Shaping a minibinder for a Chloroflexota oxidoreductase

The starting design is a 75-residue helical minibinder that rests its second and third helices against a nitroreductase family deazaflavin-dependent oxidoreductase from a Chloroflexota bacterium. All structures and binding outcomes here are computed, not measured.

Target sequence: MRIWASRRRVRRRPCCSSSPMANPFAKSRLFHKLANYSGPPAFFRVLPLPRGFALLTVTGRKTGRRRRRPIRAIRDGTTLYAVAILGAQSDWLRNLRADPKAQARLGIRTRGITLREITDEAEREEAEQLYVETIVPYDYFDVPVVDWTWPSPSRIRKSHREWLERGTLVALELE

Starting binder: DDPLKKLLESMARILKALAEAYKDKNKEKSEFYTAMAQIFEELIKSVPSLSDEEKKEVAEEMEEYFRLFYEILTQ

Here is the predicted structure of the unmutated complex.
Amino acid sequence: MRIWASRRRVRRRPCCSSSPMANPFAKSRLFHKLANYSGPPAFFRVLPLPRGFALLTVTGRKTGRRRRRPIRAIRDGTTLYAVAILGAQSDWLRNLRADPKAQARLGIRTRGITLREITDEAEREEAEQLYVETIVPYDYFDVPVVDWTWPSPSRIRKSHREWLERGTLVALELE
Amino acid sequence: DDPLKKLLESMARILKALAEAYKDKNKEKSEFYTAMAQIFEELIKSVPSLSDEEKKEVAEEMEEYFRLFYEILTQ
Repeated sequence: MRIWASRRRVRRRPCCSSSPMANPFAKSRLFHKLANYSGPPAFFRVLPLPRGFALLTVTGRKTGRRRRRPIRAIRDGTTLYAVAILGAQSDWLRNLRADPKAQARLGIRTRGITLREITDEAEREEAEQLYVETIVPYDYFDVPVVDWTWPSPSRIRKSHREWLERGTLVALELE
Repeated sequence: DDPLKKLLESMARILKALAEAYKDKNKEKSEFYTAMAQIFEELIKSVPSLSDEEKKEVAEEMEEYFRLFYEILTQ
């Protein structure tokens, strides 16, 4: 989960540059689906995932039911790097920490994945650099929904750095 | 022919034309329109495999998506 949107459960205060008008996405039904408050949008559920994004299917730790969630997942070989923007409070990360085997759909193909915590600092630094420096077409839709701003490559990188600073970066190993 | 597919094709063509129109005038806008066109091109490939119900759900979400993005485009 990227924020963002979903930062809605945290205190909402503007930074020093202030958002002069409310983000109109914050009230929309589509925003609730993108923030995963009410399940994934049909767009992510029934169509191929955009490059750089995956539909994660985990087992709910409380209910035992399958939970599906789109995430930004940047691939390096057999590893997907993803950020749980709410860190330890992110439901998909909490579910994966309880049961680290899950599934991810990339494009049209569903593959098994296993959660791996990143403990090597060199790997962390390289993965963070890859996560920030990779820009994919859907980022131009994702970042404006979250930050209510005109998307540029520099603004997209800034958003992803902010997610890394506040959230938790993990690896998902493809089977 | 499939009306959803034709709509998405028309939108992709318009977005590509906008990207080209801004190519040397406003690189950020050109890149934005290019990204939108690429998303539509990928969606078009999957439309024939959708049920009528799935097509309706996707169309409703795409409409809301563009309505809300209109405010971003006019900033």

The binder's helix 2 lies along target Pro137, Tyr140 and Phe141, and its loop residue Leu50 covers target Val46 and Leu47. Helix 3 runs from target Arg45 past Leu30 to Trp150. Each step makes substitutions in the binder and is compared with the baseline, the best design so far.

1. Does Leu50 to Phe sacrifice binding strength? Prediction: Yes, modelled strength drops. Leucine sits against target Val46 and Leu47, whereas the variant finds no reliable placement. A rigid ring may fit this aliphatic patch poorly. The baseline stands.

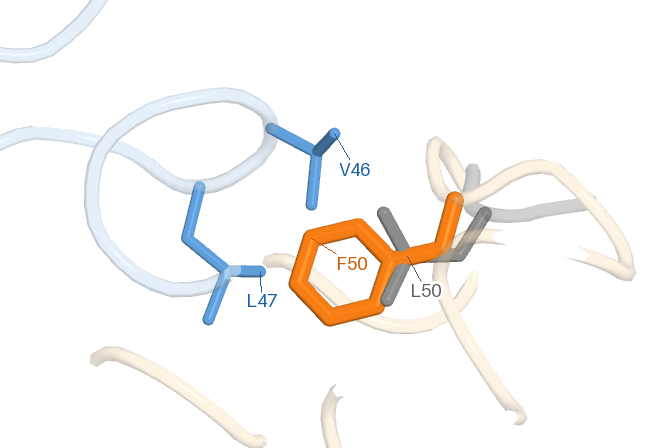
Leu50 to Phe beside target Val46 and Leu47, with the old side chain gray, the new one orange and target residues blue. These views use one predicted model apiece and draw its polar contacts as dashes; the text counts only contacts that most of the models share.

2. How would you characterise the outcome of Gln38 to Arg, Glu64 to Asp and Leu68 to Lys together? Prediction: Impaired binding is expected. In the baseline, Gln38 grazes target Pro137, Glu64 hydrogen-bonds to target Ser28 and the Arg29 and Leu30 backbone, and Leu68 meets target Pro24 and Phe25. The variant has no dependable pose. Shorter reach at 64 or charge at 68 could contribute, but neither is isolated. All three are dropped.

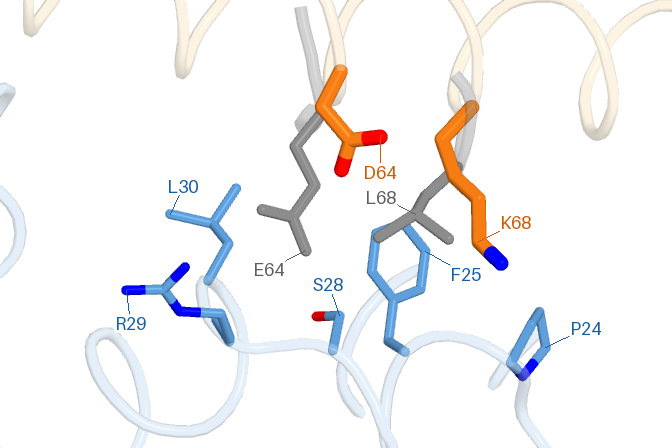
Glu64 to Asp and Leu68 to Lys near target Pro24, Phe25, Ser28, Arg29 and Leu30.

3. Would you expect Tyr65 to Phe to help the binder engage the target? Prediction: Yes, it should help. Removing the hydroxyl forfeits a hydrogen bond to target Tyr138, but the ring keeps target Leu30 and Phe141 and adds Phe43 as the binder shifts. This hydrophobic pocket seems to prefer a nonpolar ring. Phe65 joins the baseline.

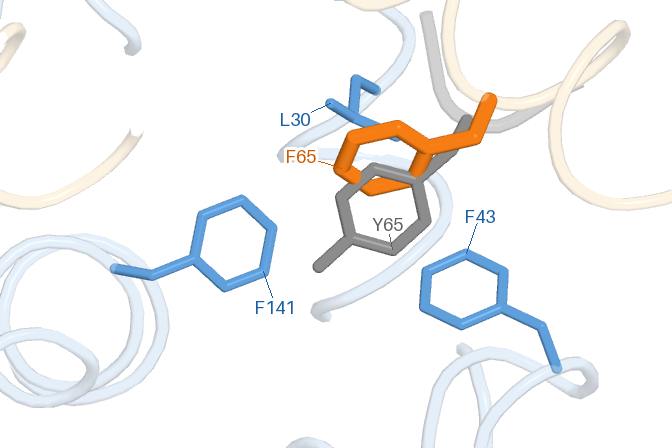
Tyr65 to Phe among target Leu30, Phe43 and Phe141.

4. How does predicted affinity change with Leu73 to Phe? Prediction: It falls sharply. Leucine has no consistent partner, while phenylalanine reaches target Phe25 and Trp150. Other contacts vanish, including binder Glu61's salt bridge to target Arg45, and may outweigh the gain in this setting. Leu73 stays.

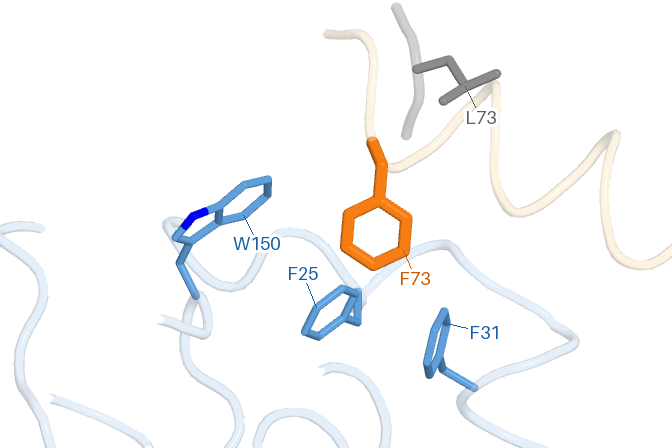
Leu73 to Phe near target Phe25, Phe31 and Trp150.

5. Is binding preserved, improved or reduced following Gln38 to Leu? Prediction: Greatly reduced in the model. Both side chains touch target Pro137, but the binder shifts, parting its Phe32 from target Phe25 and its Met36 from target Tyr140. It gains contacts too, so the large drop has no clear explanation. Gln38 stays.

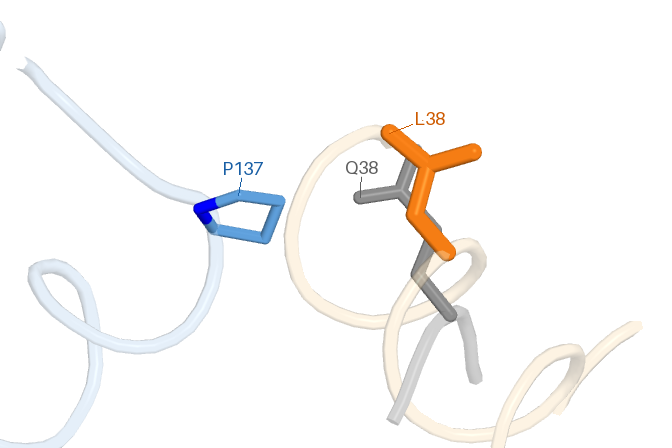
Gln38 to Leu beside target Pro137.

6. Is binding enhanced by Met36 to Leu? Prediction: No, computed binding is much diminished. Methionine lies against target Tyr140 and Phe141, and leucine leaves the binder's placement uncertain. A flexible, unbranched chain probably fits these rings better. Met36 stays.

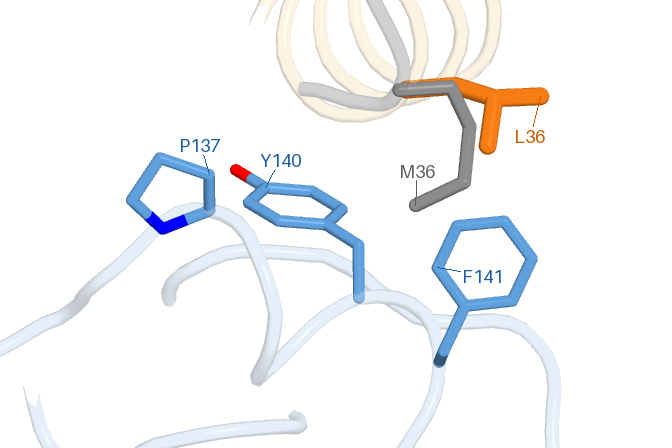
Met36 to Leu near target Pro137, Tyr140 and Phe141.

7. Does Glu61 to Asn sacrifice binding strength? Prediction: Yes, a large loss is predicted. Glutamate forms a salt bridge with target Arg45 and a hydrogen bond to the target's Phe43 backbone. Shorter, neutral asparagine yields no credible pose, suggesting that reach, charge or both matter. Glu61 stays.

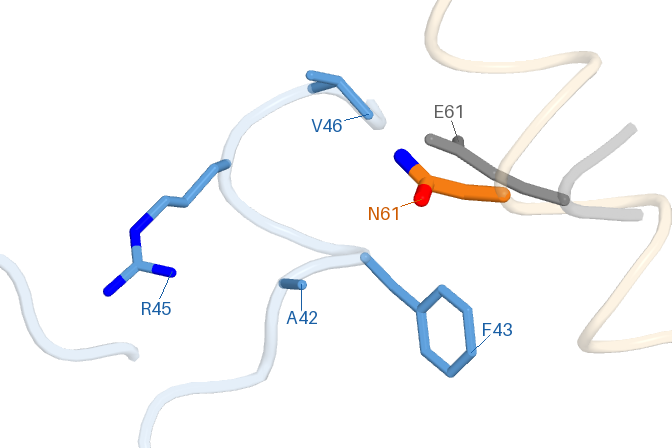
Glu61 to Asn near target Ala42, Phe43, Arg45 and Val46.

8. How would you characterise the outcome of Glu28 to Trp? Prediction: Severely impaired binding is expected. Glutamate rests against target Trp150 and Ser152, while the variant cannot be placed reliably. The indole may be too bulky for this edge of the site. The baseline stands.

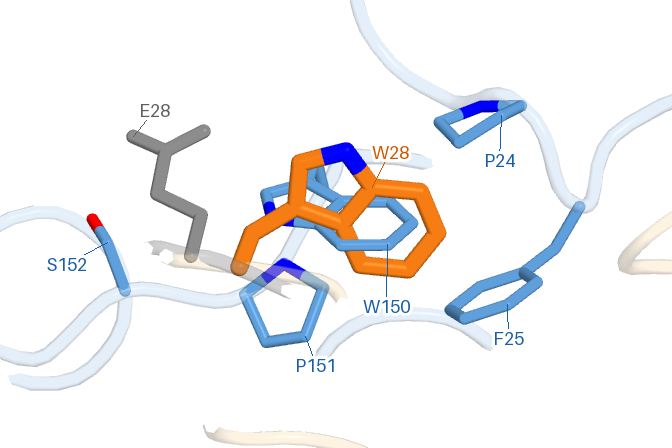
Glu28 to Trp near target Pro24, Phe25, Trp150, Pro151 and Ser152.

9. Would you expect Ser46 to Gly to help engagement? Prediction: Yes, it should help. Serine leans on target Pro48, whereas glycine only brushes target Leu47 and Pro48. The contacts do not explain the gain, though glycine might ease the turn out of helix 2. Gly46 is carried forward.

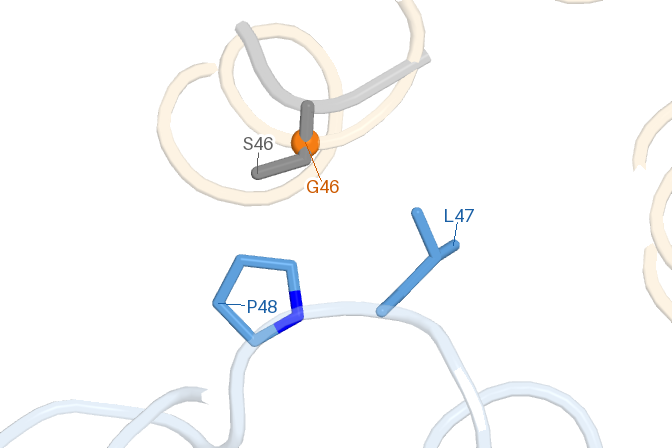
Ser46 to Gly beside target Leu47 and Pro48.

10. How does predicted affinity respond to Leu73 to Phe on this baseline? Prediction: It falls steeply. The ring meets target Pro144 and Trp150 where leucine has no steady partner, but the binder moves. Its residues 28, 31 and 32 lose target Trp150, Pro153 and Phe25 respectively, so the ring may compete with neighbouring contacts. Leu73 stays.

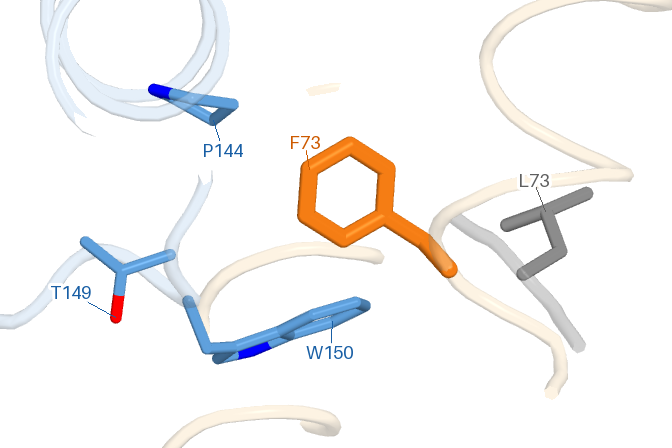
Leu73 to Phe near target Pro144, Thr149 and Trp150.

11. Is binding preserved, improved or reduced following Leu50 to Val? Prediction: Strongly reduced in the model. Valine keeps target Val46 but misses Leu47, and the pose shifts, taking binder Met36 off target Tyr140 and Phe141. With phenylalanine also faring worse, this patch appears to favor leucine's size and shape. Leu50 stays.

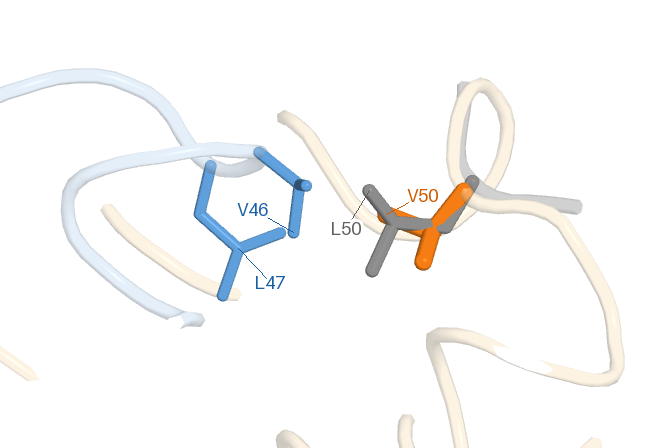
Leu50 to Val beside target Val46 and Leu47.

12. Is binding enhanced by combining Phe32 to Met, Ala35 to Leu and Leu43 to Gln? Prediction: Yes, computed binding is enhanced. Met32 keeps target Tyr140 but releases Phe25 and Pro151. Leu35 brings more hydrophobic bulk to target Pro137 and Tyr140. Gln43 retains target Leu47 while giving up Phe43 and Phe44. The pose shifts, bringing binder Ile39 and Phe40 onto target Phe141. Helix 2 may sit better, but no single substitution can be credited. All three enter the baseline.

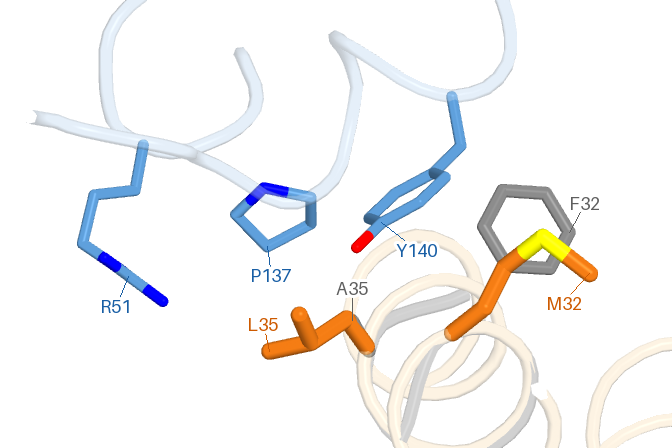
Phe32 to Met and Ala35 to Leu near target Arg51, Pro137 and Tyr140.

13. Do Met36 to Tyr, Leu50 to Met and Glu61 to Thr together sacrifice binding strength? Prediction: Yes, modelled strength drops heavily. In the baseline, Met36 meets target Tyr140 and Phe141, Leu50 covers target Val46 and Leu47, and Glu61 bonds with target Lys33 and the Ala42 and Phe43 backbone. The variant has no trustworthy placement. Each position has already proved sensitive, so any could be responsible. None is kept.

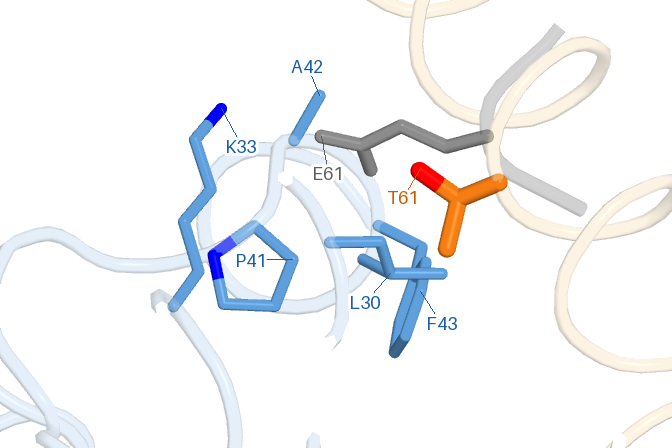
Glu61 to Thr near target Leu30, Lys33, Pro41, Ala42 and Phe43.

14. How would you characterise the outcome of Gln43 to Ala? Prediction: Modelled binding is about unchanged. Glutamine rests on target Leu47, which alanine only skims, suggesting that this contact contributes little. The baseline keeps Gln43.

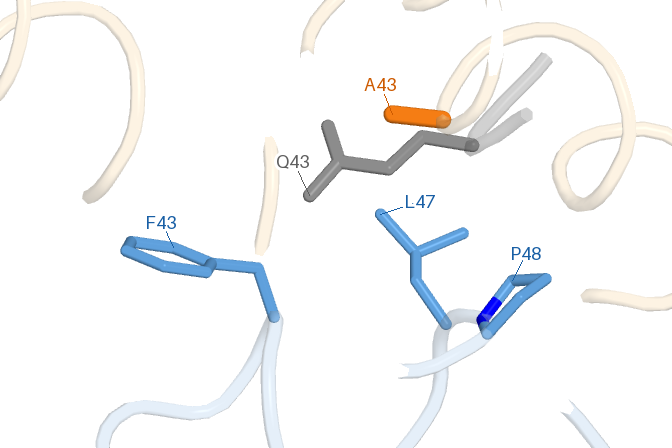
Gln43 to Ala near target Phe43, Leu47 and Pro48.

15. Would you expect Glu28 to Asp, Val58 to Thr and Leu73 to Phe together to help engagement? Prediction: Yes, they should help. Asp28 retains target Pro153, and Thr58 keeps target Phe43 while trading Ala42 for Leu47. Phe73 meets target Phe141, Trp150 and Pro151, where leucine only grazes Phe141. Since binder residue 32 has already left target Pro151, the ring may now have room, though the accompanying substitutions could equally explain the gain. All three are carried forward.

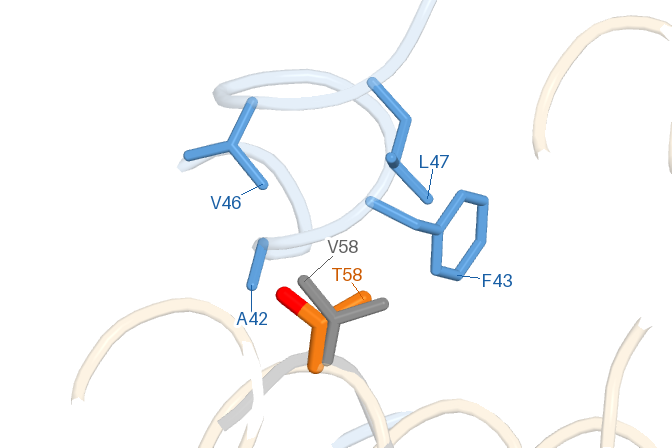
Val58 to Thr near target Ala42, Phe43, Val46 and Leu47.

16. How does predicted affinity change with Glu42 to Gln, Phe69 to Val and Glu71 to Gln? Prediction: It falls markedly. Position 42 loses its faint contact with target Pro48, and Gln71 still meets target Phe25. Val69 keeps target Phe141 but loses Leu34 and Val145. That thinner hydrophobic packing is a plausible cause, though untested alone. All three are dropped.

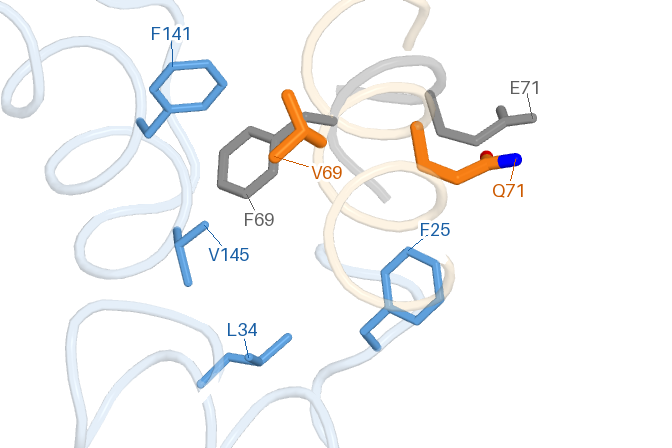
Phe69 to Val and Glu71 to Gln near target Phe25, Leu34, Phe141 and Val145.

The best design overall comes from step 15. It is predicted to bind far better than the start, with a confidently modelled interface.

Final binder: DDPLKKLLESMARILKALAEAYKDKNKDKSEMYTLMAQIFEEQIKGVPSLSDEEKKETAEEMEEFFRLFYEIFTQ

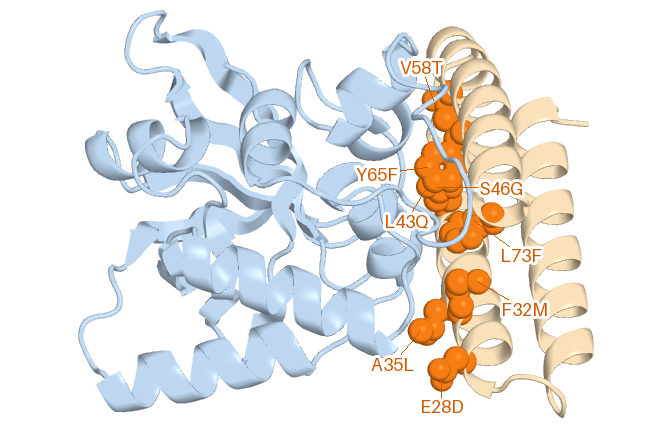
The final complex, with the target pale blue, the binder pale orange and side chains that differ from the start as orange spheres.

The predictions favor broad hydrophobic coverage around target Phe141. On the binder, that means flexible Met36, aliphatic Leu35 and Ile39, and nonpolar rings at 40, 65 and 69. Leucine at 50 suits target Val46 and Leu47. A long acidic side chain at 61 reaches both a target positive charge and the backbone around target Phe43, while binder Glu57 and Glu64 add polar contacts with target Arg45 and Ser28. Glycine is favored at 46, and 43 accepts glutamine or alanine.

The predictions discourage tryptophan at 28, leucine at 36 or 38, phenylalanine or valine at 50, and a short neutral residue at 61. Phe73 is favored only in context: it loses twice alone, yet belongs to the best design alongside Asp28, Met32, Leu35, Gln43 and Thr58.